The target is an FHA domain-containing protein from unclassified Acidobacteriota, possibly a single domain of it.

Target sequence: MTITITVTKGGPSSPLVYQLTQARTSIGRAGGGADIEIDDPQVSALHCAVGVTQDMVRLCDLDSANGTYLNGERVEAAELEHLTEFCLGSTWLVVTIVPKHFNVSENSI

Starting nanobody, numbered sequentially along its chain: DVQLQASGGGSVQAGGSLRLSCVASQNLTGDWFIGWYRQVPGSQRERVALIDRNRTHYAGSVEGRFTISRDNAKNSIYLQMNNLKPEDSAVYYCRAISIFEYWGQGTQVTVSS

Predicted complex (target, then binder):
């Protein structure tokens, strides 16, 4: 799977796109040492993490001060699907999940 | 599934030391996010210390006094707590995260003045 996170409200005008290359990727406020840093003072230094397996993408809150929100509801954890949106502070994030295996030409086998 | 067994809590006077231990049912090397958290009844749970691969993170209130470590041969995680203060009194929990999160049961730490 190719997994990306797009950050759309954490800074000026342009969205930032991050490709996930690790089994676990942390998300947090800039300067806090997370893998993905968000320029938003309402985001905790280590706010949440996204775990990736062969067939699952899962969000887990790391006991953030202001919470992690999915569809307007605070969550401790949730499985993410393609185009799922979630919110940290006043920052919106979108996950995209593209299966690599099914996007490769099947005719070569 | 991962099971975590925390221990080492107890009562101590201010300025004292305690060492918490957390034994995991399996190896936690690699991309595990491993840490210690604490909670006072009626309050929100607070992150105390974390290991993220080779990086360590501490709450500002404990930095310089607490040290998180691990022993991969024993599947164990430790929190050395020095110069303890009454405000460090809480139930302490270990936590391990990969795709899912796992919590140990709490161990009570009580610091009297």
């Amino acid at each position: 799977m190719t997994i990306t996170i797009t950050v759309t409200k954490g800074g000026p005008s342009s969205p930032l796109v991050y490709q996930l290359t690790q089994a676990r990727t942390s998300i947090g406020r800039a300067g806090g040492g997370a893998d993905i840093e968000i320029d938003d003072p309402q985001v905790s230094a280590l706010h949440c993490a996204v775990g990736v397996t062969q067939d699952m993408v899962r969000l887990c809150d790391l006991d953030s001060a202001n919470g992690t929100y999915l569809n307007g509801e605070r969550v401790e954890a949730a499985e993410l699907e393609h185009l799922t949106e979630f919110c940290l502070g006043s920052t919106w994030l979108v996950v995209t999940i593209v299966p690599k295996h099914f996007n490769v030409s099947e005719n070569s086998i | 599934d991962v099971q975590l067994q925390a221990s080492g809590g107890g009562s101590v006077q201010a300025g004292g030391s305690l060492r918490l231990s957390c034994v995991a049912s399996q190896n936690l090397t690699g991309d595990w996010f491993i840490g210690w958290y604490r909670q006072v009844p009626g309050s929100q749970r607070e992150r105390v210390a974390l290991i993220d691969r080779n990086r360590t993170h501490y709450a500002g209130s404990v930095e310089g006094r607490f040290t998180i470590s691990r022993d991969n041969a024993k599947n164990s995680i430790y929190l050395q707590m020095n110069n303890l203060k009454p405000e460090d009194s809480a139930v302490y929990y270990c936590r391990a995260i990969s795709i899912f999160e796992y919590w140990g049961q709490g161990t009570q730490v009580t610091v009297s003045s």

All structures and binding effects described here come from computer predictions, and none was measured.

The first mutant, R53K, changed a CDR2 arginine that formed a salt bridge with the target's Asp35 and hydrogen bonds with its Gln22 and the backbone of its Arg24. With R53K introduced, the predicted affinity held steady. Lysine reproduced all of these contacts, so either long, positive side chain appeared to serve. The starting nanobody remained the best design so far.

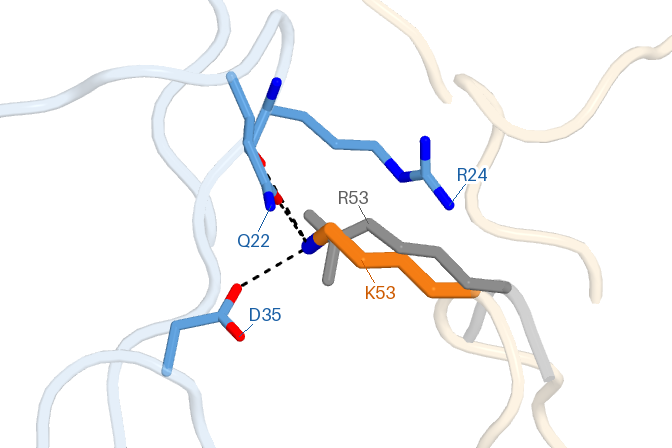
R53K is shown near the target's Gln22, Arg24 and Asp35, with the old side chain in gray, the new one in orange and target residues in blue. In every panel, a dashed line is a polar contact in that particular model; the text follows the consensus of the predictions, so the two can differ.

In D52E/S98D, the replacements fell on Asp52 in CDR2, which formed a salt bridge with the target's Arg24, and Ser98 in CDR3, which grazed that same arginine. The mutant was predicted to perform on par with the starting design and was not kept. Glu52 lost the salt bridge, while Asp98 made a new one to Arg24, so the two changes may have canceled out.

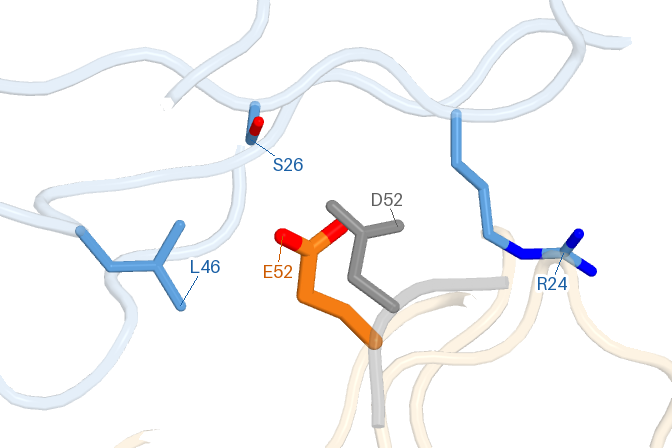
D52E is shown with the target's Arg24, Ser26 and Leu46.

F33M/F100L replaced two aromatic rings. Phe33 in CDR1 had rested against the target's Arg24, Leu46 and Leu62, and Phe100 in CDR3 against its Met56 and Arg58. As a result, the computed affinity decreased. The model could not place this mutant reliably on the target, leaving it unclear which replacement was responsible.

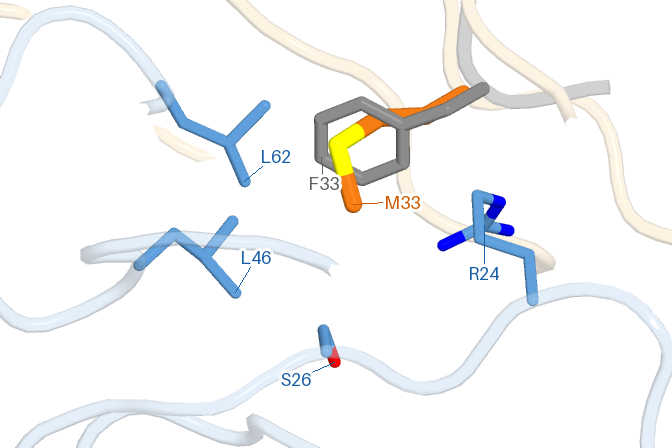
F33M is shown with the target's Arg24, Ser26, Leu46 and Leu62.

R53N/R55Y removed two CDR2 arginines, both paired with the target's Asp35. Arg55 also hydrogen-bonded to the backbone of the target's Gly33. With the pair introduced, the predicted affinity fell. No dependable bound structure emerged, but two neutral side chains would have left the acidic Asp35 without either salt bridge.

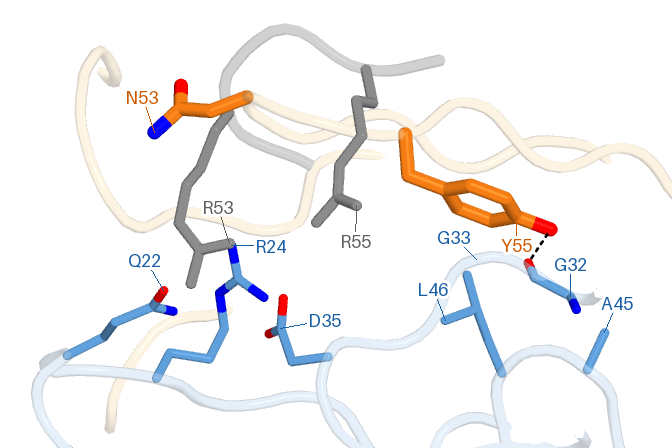
R53N/R55Y is shown with target residues including Gln22, Arg24, Gly33 and Asp35.

Next came D31W/D52P. The binder's Asp31, in CDR1, lay against the target's Ala23 and made a backbone hydrogen bond to its Arg24, the salt-bridge partner of the binder's Asp52. This mutant was predicted to perform far worse than the starting design, and its position on the target was uncertain. Proline cannot form a salt bridge and may have distorted CDR2, while tryptophan may have been too bulky.

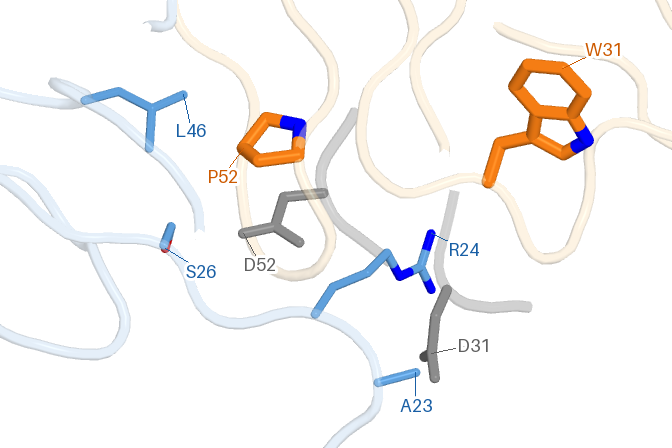
D31W/D52P is shown with the target's Ala23, Arg24, Ser26 and Leu46.

I99V trimmed one carbon from a CDR3 residue that touched the target's Gly51, Val52, Thr53, Met56 and Arg58, and made a backbone hydrogen bond to that arginine. The computed affinity held, and the starting design stayed in place. Valine lost touch with Val52 and Met56 but kept the rest, while the binder's Ile97 settled against the target's Cys60. The extra carbon seemed dispensable.

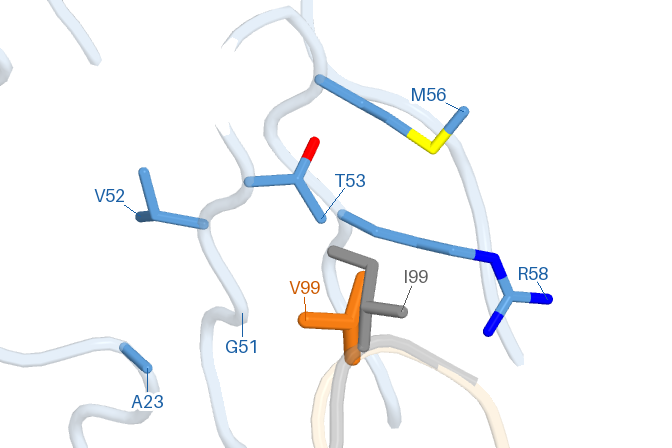
I99V is shown with target residues including Gly51, Val52, Thr53, Met56 and Arg58.

R55S/F100E changed the binder's Arg55, which reached the target's Gly33 and Asp35, and its Phe100, which lay on the target's Met56 and Arg58. With these replacements, the predicted affinity dropped, and no trustworthy complex was obtained. Glutamate could in principle pair with Arg58, but it would be a poor substitute for a ring against methionine. The loss of Arg55 may also have contributed.

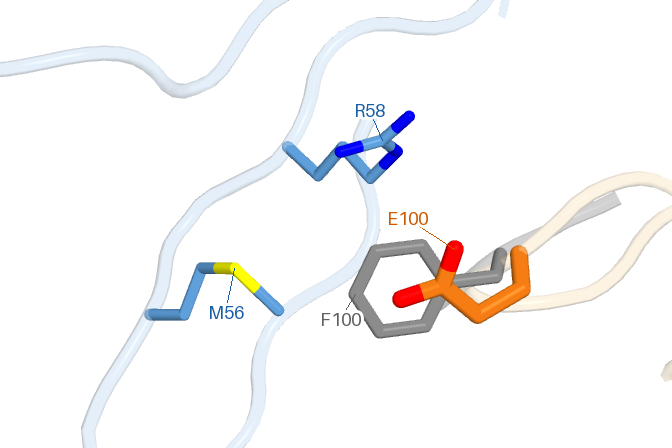
F100E is shown with the target's Met56 and Arg58.

R53Q returned to the binder arginine that engaged the target's Gln22, Arg24 and Asp35. The mutant was predicted to do worse than the starting design. Its binding geometry was unresolved, but comparison with the lysine mutant was informative. Glutamine can donate hydrogen bonds yet carries no charge, which suggested that position 53 needed a positive partner for Asp35.

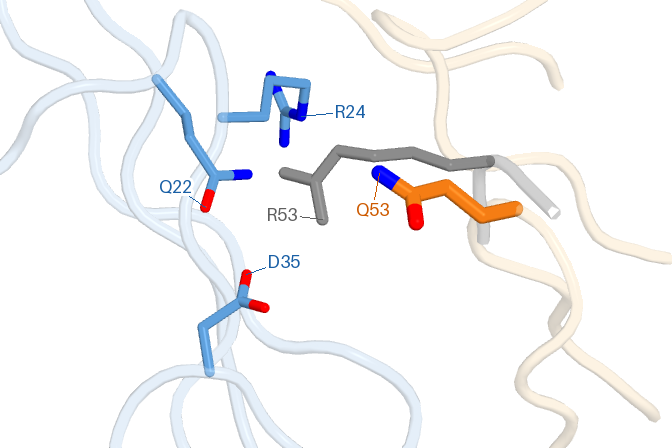
R53Q is shown with the target's Gln22, Arg24 and Asp35.

D52V/H57R altered two CDR2 residues: Asp52, paired with the target's Arg24, and His57, resting on the target's Leu46. As a result, the computed affinity decreased sharply, and the model settled on no reliable arrangement. Valine could not supply the salt bridge, and arginine may have suited the leucine less well than a ring did, although the two effects could not be separated.

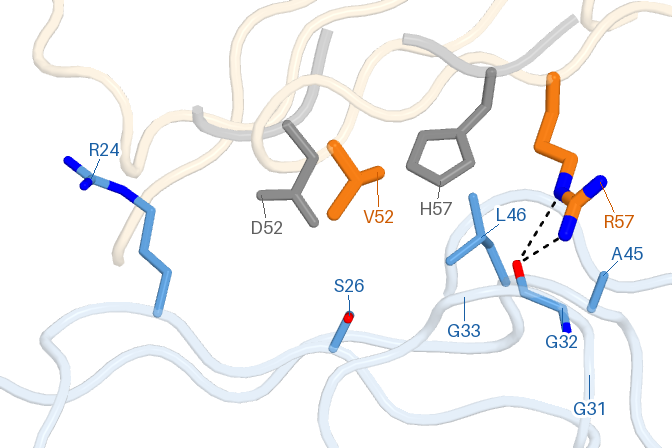
D52V/H57R is shown with target residues including Arg24, Ser26, Gly32 and Leu46.

S98L/I99V changed neighbors in CDR3. Ser98 only brushed the target's Arg24 and Gly51, whereas Ile99 covered the patch around its Gly51, Thr53 and Arg58. With both introduced, the predicted affinity rose, making this the best design so far. Leu98 reached the target's Ala23, and Val99 kept the backbone hydrogen bond to Arg58. The binder's Asp52 and Ile97 gained contacts with the target's Leu46 and Cys60, respectively, though its Arg55 lost the hydrogen bond to Gly33. Since I99V alone had made little difference, the gain probably came from leucine filling space that serine left empty, perhaps helped by the smaller neighbor.

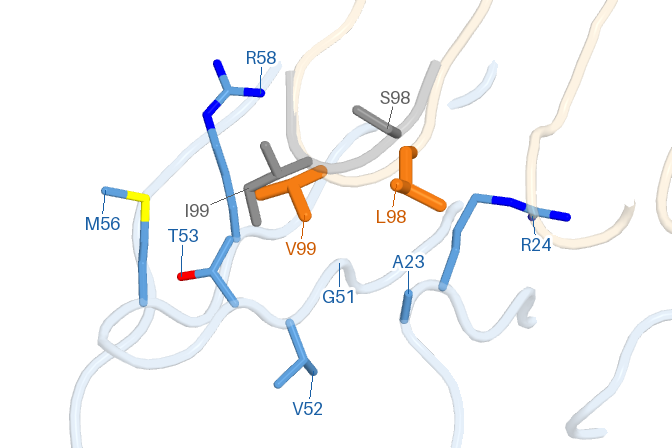
S98L/I99V is shown with target residues including Ala23, Arg24, Gly51, Thr53 and Arg58.

On that background, H57Y replaced the CDR2 histidine that leaned on the target's Leu46. The mutant was predicted to outperform the best design so far and took its place. Tyrosine kept the Leu46 contact and also lay against the target's Gly32, hydrogen-bonding to its backbone. Glycine leaves the backbone accessible, which likely suited a longer aromatic side chain with a hydroxyl at its tip.

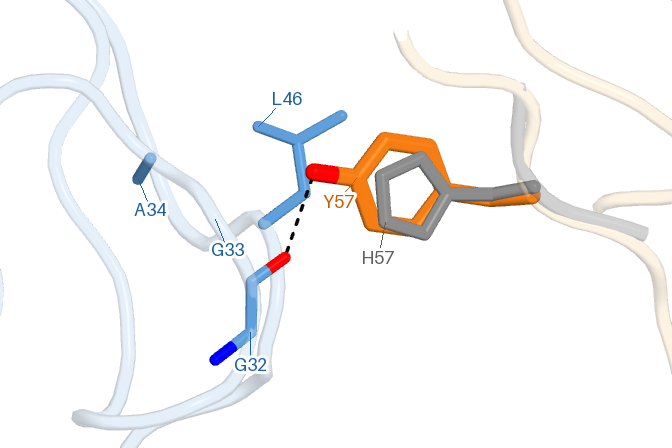
H57Y is shown with the target's Gly32, Gly33, Ala34 and Leu46.

F33I then replaced the CDR1 ring that sat against the target's Arg24, Leu46 and Leu62. The computed affinity increased, and the replacement was carried forward. Isoleucine gave up Leu46 but retained the other two, and the binder's Leu98 now pressed against Arg24. A compact, branched side chain may have let the neighboring loops fit more closely. Being smaller was not necessarily enough, since the flexible methionine had appeared here in a mutant predicted to be weaker, albeit alongside F100L.

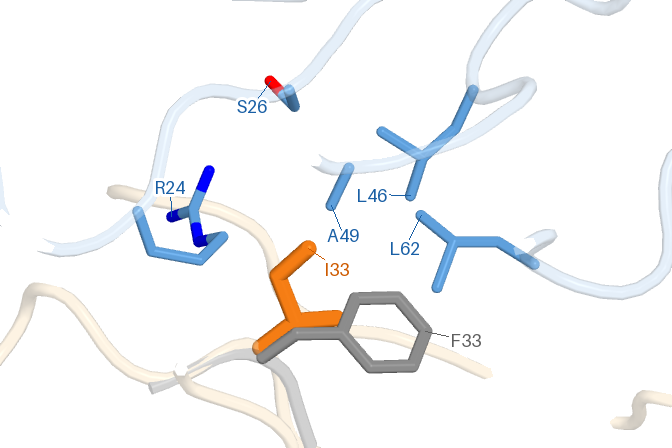
F33I is shown with target residues including Arg24, Leu46 and Leu62.

G30D/I97V changed two residues that made only marginal contact in this design: Gly30 in CDR1 with the target's Arg24, and Ile97 in CDR3 with its Arg24, Cys60 and Leu62. With the pair introduced, the predicted affinity rose, giving a new best design so far. Val97 nestled against Cys60 and Leu62, while Asp30 still only skimmed Arg24. Closer hydrophobic packing was a plausible reason, but longer-range attraction between aspartate and arginine could also have helped, and neither replacement was tried alone.

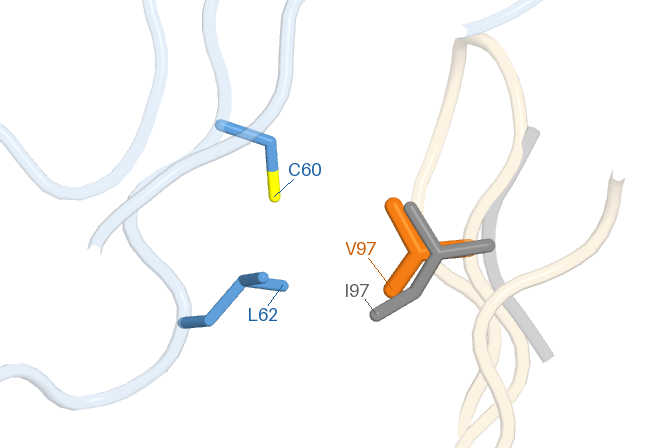
I97V is shown with the target's Cys60 and Leu62.

R55S/Y57N shortened two CDR2 side chains. By now the binder's Arg55 simply rested on the target's Gly33, while its Tyr57 touched the target's Gly32, Ala45 and Leu46 and hydrogen-bonded to the Gly32 backbone. The mutant was predicted to perform worse than the best design so far. Ser55 kept the Gly33 contact and added a backbone hydrogen bond there, but Asn57 scarcely reached Ala45 and Leu46. Losing the ring was the likelier cause.

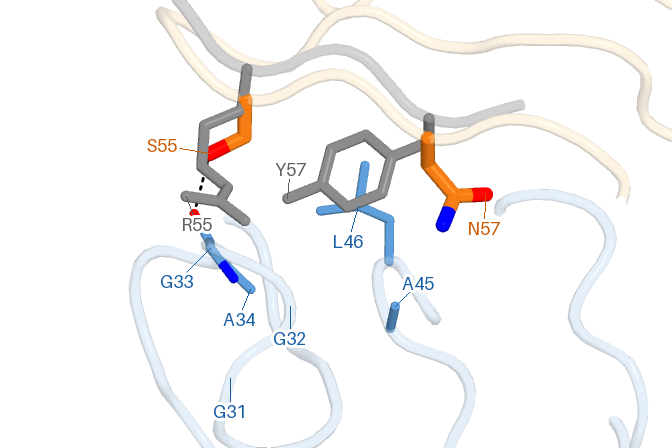
R55S/Y57N is shown with target residues including Gly32, Gly33, Ala45 and Leu46.

R55L/Y57K replaced the same two binder residues, which lay along the target's Gly32, Gly33, Ala45 and Leu46. As a result, the computed affinity decreased steeply. Leu55 touched Gly32, Gly33 and Leu46, and Lys57 preserved the Gly32 hydrogen bond and the Leu46 contact. However, lysine no longer lay against Gly32 or Ala45, and the binder's Val97 lost the target's Leu62. These changes did not fully explain so large a drop, but they suggested that a hydrogen bond could not stand in for tyrosine's flat surface.

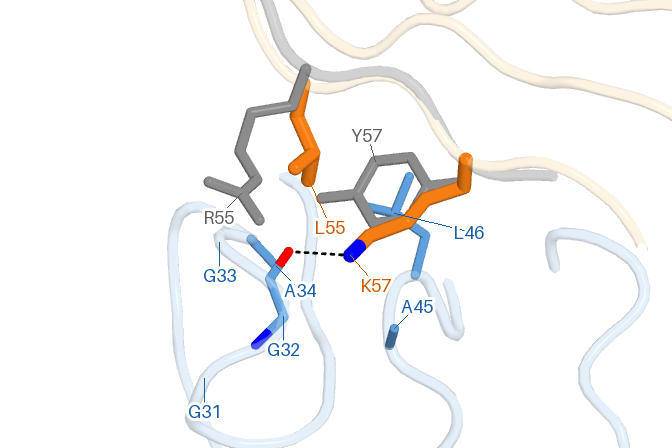
R55L/Y57K is shown with target residues including Gly32, Gly33, Ala45 and Leu46.

D52N/Y57T paired a replacement of the binder's Tyr57, on the target's Gly32, Ala45 and Leu46, with one of its Asp52, which now hydrogen-bonded to the target's Ser26 as well as pairing with Arg24. With these introduced, the predicted affinity fell a long way. Asn52 reduced the salt bridge to a neutral hydrogen bond and lost Ser26, and Thr57 hardly met Leu46. A new hydrogen bond from the binder's Arg55 to the backbone of the target's Gly31 apparently could not offset weakening both sites.

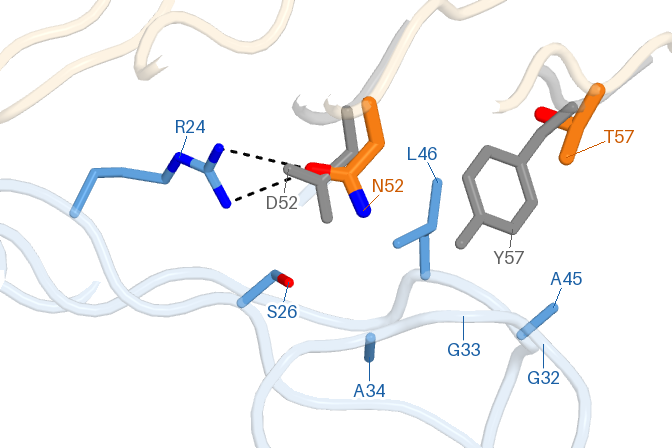
D52N/Y57T is shown with target residues including Arg24, Ser26, Gly32, Ala45 and Leu46.

The best design overall carried G30D/F33I/H57Y/I97V/S98L/I99V. It was predicted to bind far better than the starting nanobody, with a confidently modelled interface.

Final sequence: DVQLQASGGGSVQAGGSLRLSCVASQNLTDDWIIGWYRQVPGSQRERVALIDRNRTYYAGSVEGRFTISRDNAKNSIYLQMNNLKPEDSAVYYCRAVLVFEYWGQGTQVTVSS

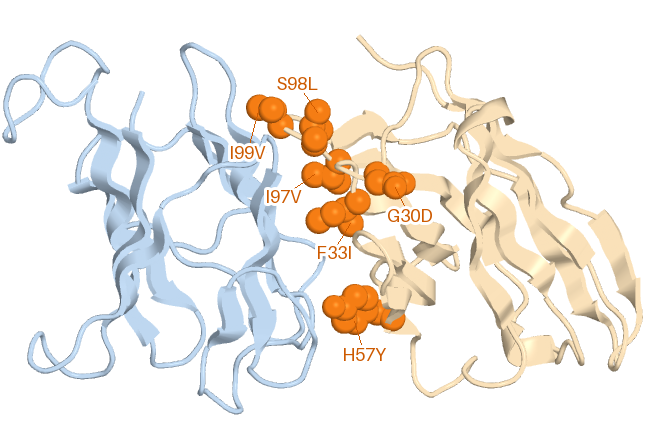
The final complex is shown with the target in pale blue, the binder in pale orange and side chains that differ from the start as orange spheres.

For this target, the predictions favor a binder that surrounds Arg24 with complementary chemistry: aspartate at position 52 for the salt bridge, isoleucine at 33 and leucine at 98 for packing, and a backbone hydrogen bond from 31. They also favor arginine or lysine at 53 for the target's Asp35, and tyrosine at 57 to cover its Gly32, Ala45 and Leu46. In CDR3, valines suit position 97, against the target's Cys60 and Leu62, and position 99, against its Gly51, Thr53 and Arg58. The binder's Phe100 and Glu101 meet that same Arg58, and its framework residues Tyr37, Arg45 and Arg47 gather around the target's Asp63, although only Phe100 among these was varied.

The clearest thing to avoid is losing the positive charge at 53. The predictions also argue against a neutral residue at 52, a nonaromatic one at 57 and removal of the ring at 100, though each of those warnings rests on mutants with two replacements.